The starting design is a 79-residue minibinder that lays two helices against a bacterial Protein NO VEIN C-terminal domain-containing protein.

Target sequence: MKNLKVNPETEKRAMDAVMAFEIAHERVPEDVSLQNLGYDISSLHLASGELRLIEVKGIGAARGTVFLTPSERRVADDRRDCYWLYVVTDCDTTPVVKLFKDPARFPWTEVTGVKHYQLDTNKMS

Starting design: MKLSKEEIKELKKIAKAIMKVLIREAKKYQELAAAAASSSSSSSSDEAEEAKRIYEFLLKLLQFLVRIVQKLEEEEAKQ

Modelled complex:
Amino acid sequence: MKNLKVNPETEKRAMDAVMAFEIAHERVPEDVSLQNLGYDISSLHLASGELRLIEVKGIGAARGTVFLTPSERRVADDRRDCYWLYVVTDCDTTPVVKLFKDPARFPWTEVTGVKHYQLDTNKMS
Amino acid sequence: MKLSKEEIKELKKIAKAIMKVLIREAKKYQELAAAAASSSSSSSSDEAEEAKRIYEFLLKLLQFLVRIVQKLEEEEAKQ
Repeated sequence: MKNLKVNPETEKRAMDAVMAFEIAHERVPEDVSLQNLGYDISSLHLASGELRLIEVKGIGAARGTVFLTPSERRVADDRRDCYWLYVVTDCDTTPVVKLFKDPARFPWTEVTGVKHYQLDTNKMS
Repeated sequence: MKLSKEEIKELKKIAKAIMKVLIREAKKYQELAAAAASSSSSSSSDEAEEAKRIYEFLLKLLQFLVRIVQKLEEEEAKQ
């Protein structure tokens, strides 16, 4: 099994890409990842007033497995349509931002031992 | 001092108008900073660094204005 620990450079590249992506789409993002809220970015769409609660997951390559902590999964279950998973692939080269609304709907697998939730990106559609 | 419903509506309108301009400028400077970074393999130019600083400043202003709008909406809801 590939290394499951978070790479700080990949995480930073993913966050930077999502922040830029939000600005490019006329949303105002704010990094709230240090606030223990179960998501990384709060982003307001100016024209509609829509608020997105965004969890950011970075992958160095084109494909991989993404993980949710119990807190992130719980907030995804609570907030549903307001909760978004942005998966940033190819973080080692040119990051590609992929958007998934209401990721609680996906078939996450609970992994025993260290509780977390995982999903292969090929099941995201 | 308590703001009237009309004052709250006018302030929200002004803030949103400013934010519309600021987000357009933030997008411009983010793109300038990104373009300069991808064209340089060994160092950033003064122009790329300045564009990034302007982008970050504009983003902070936008975030501040979002908080102002949210506070005004809270006040409006109390009325």

On the binder's first helix, Met19 and Ile23 reach target Leu46, with Ile23 also meeting target Glu26 and Val28. Binder Ala26, Lys27 and Gln30 follow the target helix carrying Ala20, Ile23 and Ala24. On the binder's second helix, Tyr55 and Leu59 cover target Ile23, while Leu62, Gln63, Val66 and Arg67 line the target strand from Val28 to Glu30.

All structures and binding effects here are computational predictions, not experimental measurements. Each design is compared with the best so far, called the reference, and residues belong to the binder unless marked as the target's.

## L59M

Is the L59M design predicted to be a stronger binder than the reference, or a weaker one? Neither; it is about equivalent. Methionine keeps leucine's contacts with target Ile23 and Pro29, and Lys16 picks up target Leu46. A flexible hydrophobic chain seems an adequate substitute, but Leu59 stays.

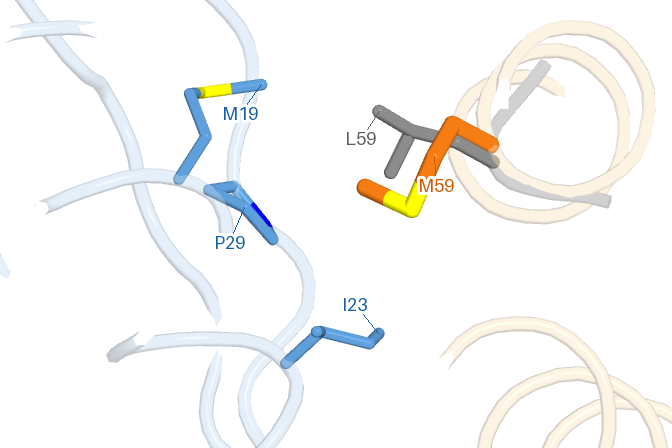
L59M beside target Met19, Ile23 and Pro29, with the old side chain gray, the new one orange and target residues blue. Only one of the repeated predictions is pictured each time, with dashes for its possible hydrogen bonds; the text counts only contacts that most of the models share.

## Y55V

Does the binder bind better with Y55V? No, its predicted binding is far worse. Tyr55 rests on target Ile23, and with valine the binder has no reliable placement. Valine is probably too short to replace the ring's hydrophobic surface.

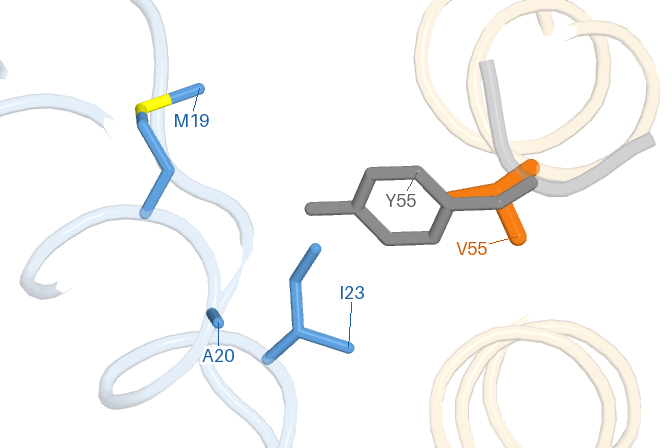
Y55V with target Met19, Ala20 and Ile23.

## L62I

With L62I, would the complex be more or less stable? Much less stable, by prediction. Leu62 lies against target Val28, while the new design cannot be positioned with confidence. Isoleucine is the same size but branches next to the backbone, which may suit neither the helix nor this contact.

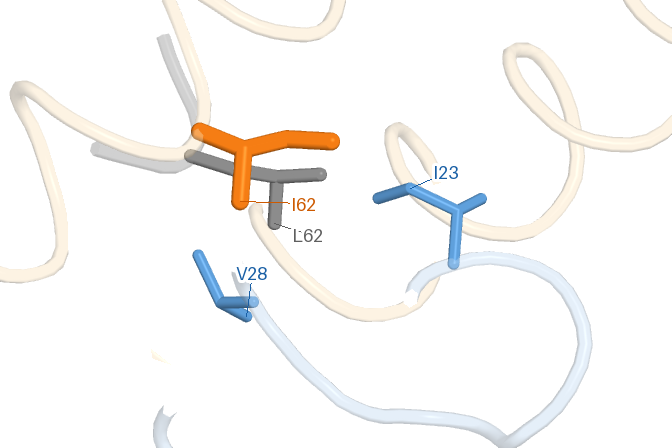
L62I with target Ile23 and Val28.

## K27E

What does K27E do to binding? It is predicted to impair it. Either side chain touches target Ala24 from the first helix, and the mutant even gains a salt bridge between Arg24 and target Glu26. The contacts do not explain the loss.

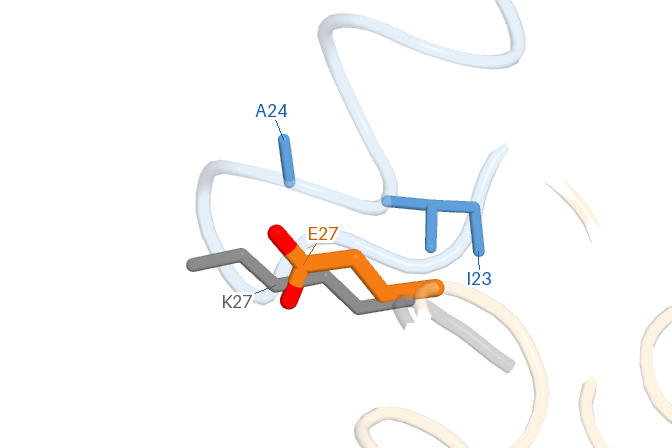
K27E next to target Ile23 and Ala24.

## A34L

Does A34L make a stronger or a weaker binder? A weaker one, as modelled. Neither residue makes lasting contact with the target from this spot farther along the first helix. Ala26 does lose its contact with target Ile23, so the added bulk may act indirectly.

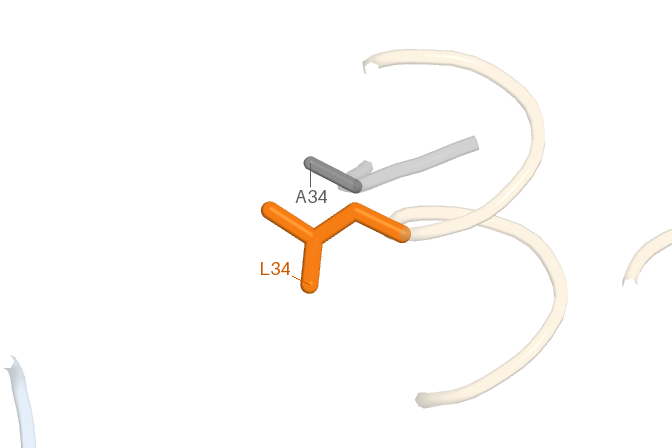
A34L, with no target residue near enough to draw.

## A15G

Is binding better with A15G? Yes, it is predicted to be better. Ala15 has no steady target contact, and glycine only grazes target Leu46. One turn along the first helix, however, Met19 gains target Ile23, Glu26 and Arg27.

In exchange, binder Ile23 loses target Leu46, Ala26 loosens from target Ile23, and Gln30 leaves target Ala20. Removing a methyl group may let the helix settle differently and seat Met19 more fully. A15G is carried forward in the new reference.

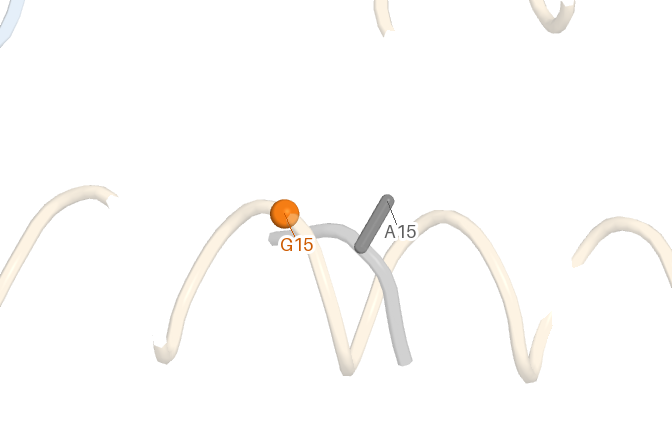
A15G, with the old binder laid onto the new pose and no target residue near enough to draw.

## L59I

Would L59I make the complex more or less stable? Far less stable, the prediction says. Isoleucine still meets target Ile23, but Met19 loses target Ile23, Glu26 and Arg27. Binder Ile23 regains target Leu46, and Lys27 settles against target Ile23 and Ala24. Since methionine was tolerated here earlier, branching near the backbone may be what shifts the fit.

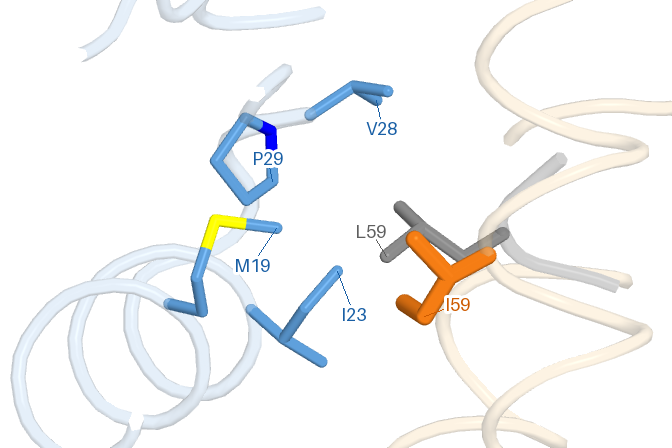
L59I among target Met19, Ile23, Val28 and Pro29.

## I23S

How does I23S affect binding? It sharply impairs predicted binding. Binder Ile23 presses against target Ile23 and Glu26, whereas serine merely brushes target Glu26 and Leu46. Met19 again loses target Ile23, Glu26 and Arg27, though Lys27 and Gln30 regain target Ala24 and Ala20, respectively. A small polar residue probably leaves this space underfilled.

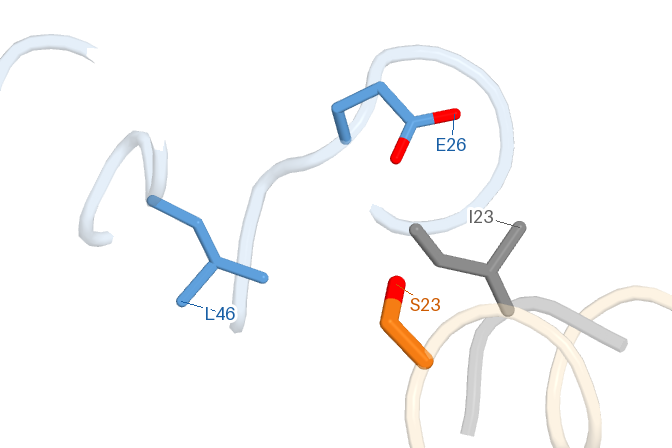
I23S near target Glu26 and Leu46, with the old binder laid onto the new pose.

## L62H

Is the L62H design a stronger or a weaker binder than the reference? A far weaker one, by prediction. Leucine's contact with target Val28 gives way to an uncertain binding arrangement. Histidine's rigid ring may fit poorly against the strand.

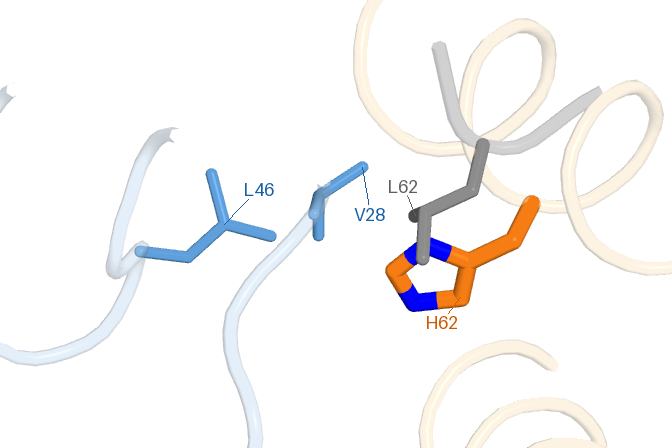
L62H with target Val28 and Leu46.

## L62F

Does the binder hold the target better with L62F? No, it is expected to do far worse. Phenylalanine keeps the position facing target Val28 hydrophobic, yet no dependable pose emerges. Hydrophobicity alone seems insufficient, and the ring may be too bulky.

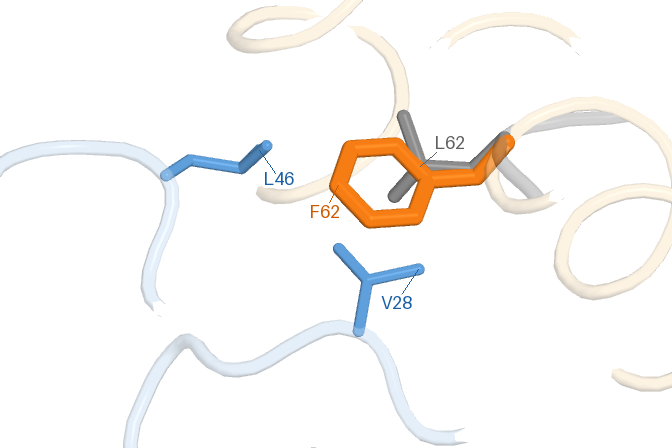
L62F near target Val28 and Leu46, with the variant laid onto the earlier design's pose.

## A26N

If A26N went in, would the complex be more or less stable? More stable, as computed. In the reference, Ala26 only skims target Ile23. Asparagine nestles against target Ala20 and Ile23 and forms a hydrogen bond to the backbone of that alanine. Its short amide appears to supply both reach and a polar partner for the target helix. A26N joins A15G in the reference.

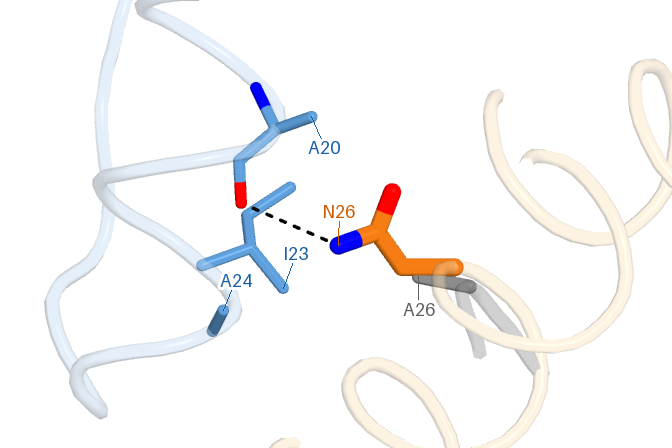
A26N against target Ala20, Ile23 and Ala24.

## M19L

What does M19L do to binding? It leaves predicted binding essentially unchanged. Leucine keeps target Glu26 and Leu46 but gives up target Ile23 and Arg27. Methionine's wider contacts may therefore be only part of the story behind A15G. The reference keeps Met19.

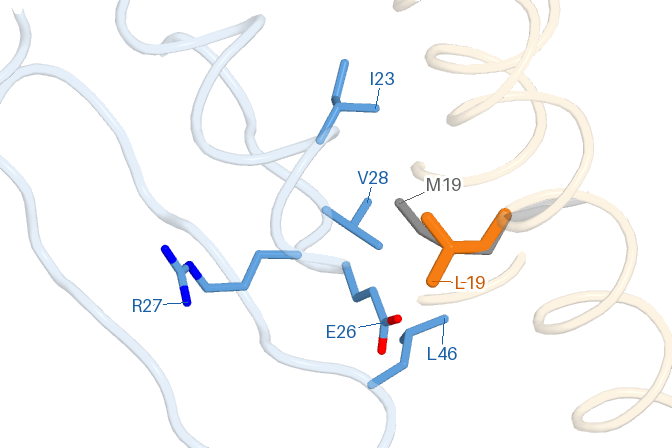
M19L among target Ile23, Glu26, Arg27, Val28 and Leu46.

## I23F

Which describes the I23F design, a stronger binder or a weaker one? A much weaker one, as modelled. Phenylalanine retains target Glu26 but trades target Ile23 for target Ala24. Together with the serine result, this suggests a space suited to a medium-sized aliphatic side chain.

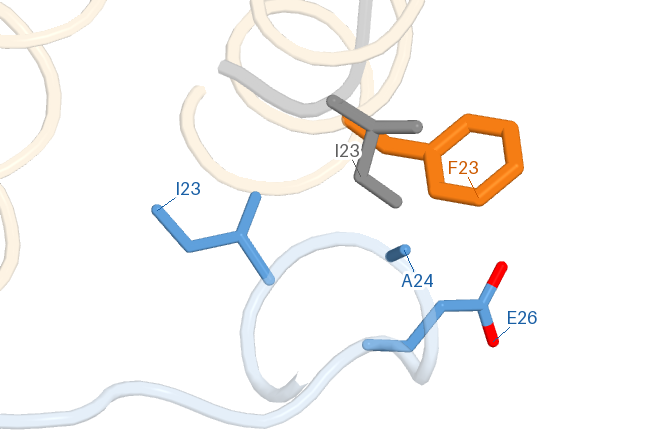
I23F with target Ile23, Ala24 and Glu26.

## L59Y

Does L59Y improve binding? No, predicted binding is far worse. Leucine sits on target Ile23, but the tyrosine design finds no convincing placement. With methionine tolerated and isoleucine disfavored, the site seems to prefer a chain with neither a ring nor an early branch.

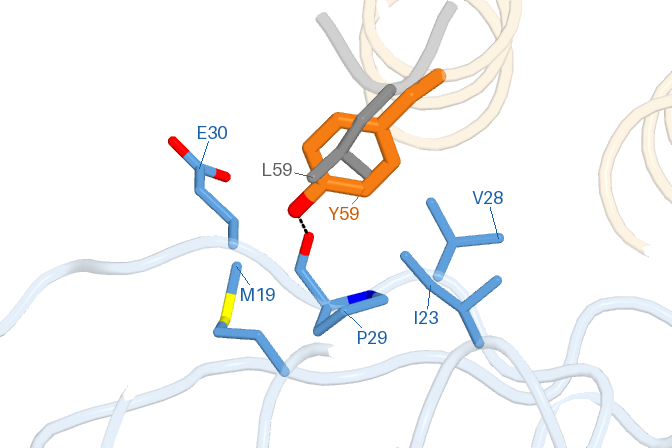
L59Y among target Met19, Ile23, Val28, Pro29 and Glu30.

## L62E

Would the complex be more or less stable with L62E? About equally stable, by prediction. Glutamate preserves the contact with target Val28, while Met19 loses target Arg27. Like leucine, and unlike isoleucine, histidine or phenylalanine, it avoids both a ring and a branch beside the backbone. Shape may thus matter more here than charge. Leu62 stays in the reference.

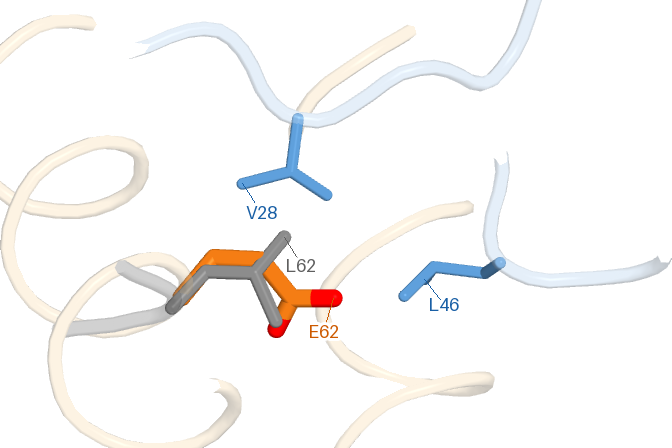
L62E with target Val28 and Leu46.

## N26F

What effect does N26F have on binding? It is expected to impair it. Phenylalanine still touches target Ala20 and Ile23 but cannot make asparagine's hydrogen bond. Leu22, Tyr55 and Leu59 also lose contact with target Ile23, suggesting that the ring holds its neighbors away.

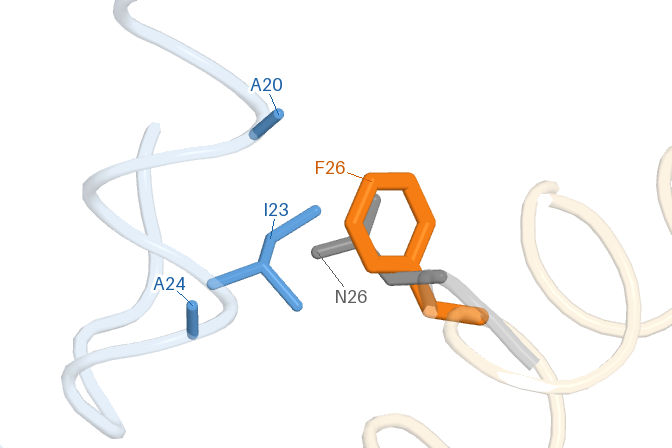
N26F against target Ala20, Ile23 and Ala24.

## What this target wants

The best design overall carries A15G and A26N. It is predicted to bind better than the starting design, and its interface is modelled with confidence.

Final design: MKLSKEEIKELKKIGKAIMKVLIRENKKYQELAAAAASSSSSSSSDEAEEAKRIYEFLLKLLQFLVRIVQKLEEEEAKQ

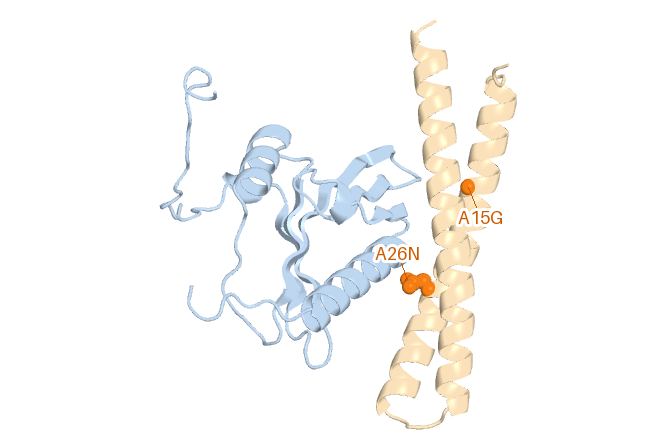
The whole final complex, with the target pale blue, the binder pale orange and the side chains that differ from the start as orange spheres.

The predictions favor a hydrophobic cluster around target Ile23, formed by binder Met19, Leu22, Ile23, Tyr55 and Leu59. Position 23 does best with isoleucine among the residues tried, and position 55 prefers tyrosine's ring to valine. Methionine or leucine serves at 19 and 59. Along the first helix, the predictions also favor glycine at 15 and asparagine at 26, where the amide can hydrogen bond to the target backbone.

On the target strand, Val28 accepts leucine or glutamate at binder position 62. Val66 also covers target Val28, Gln63 hydrogen bonds to the backbone of target Pro29, and Arg67 forms a salt bridge with target Glu30. These were never mutated, so their contributions are untested, as is the possible repulsion between Lys52 and nearby target Lys12.

The predictions argue most strongly against rings or early branching at 59 and 62, serine or phenylalanine at 23, and valine at 55. They also disfavor phenylalanine in place of Asn26, glutamate at 27 and leucine at 34. Across this surface, side-chain shape appears to count for more than added hydrophobic bulk.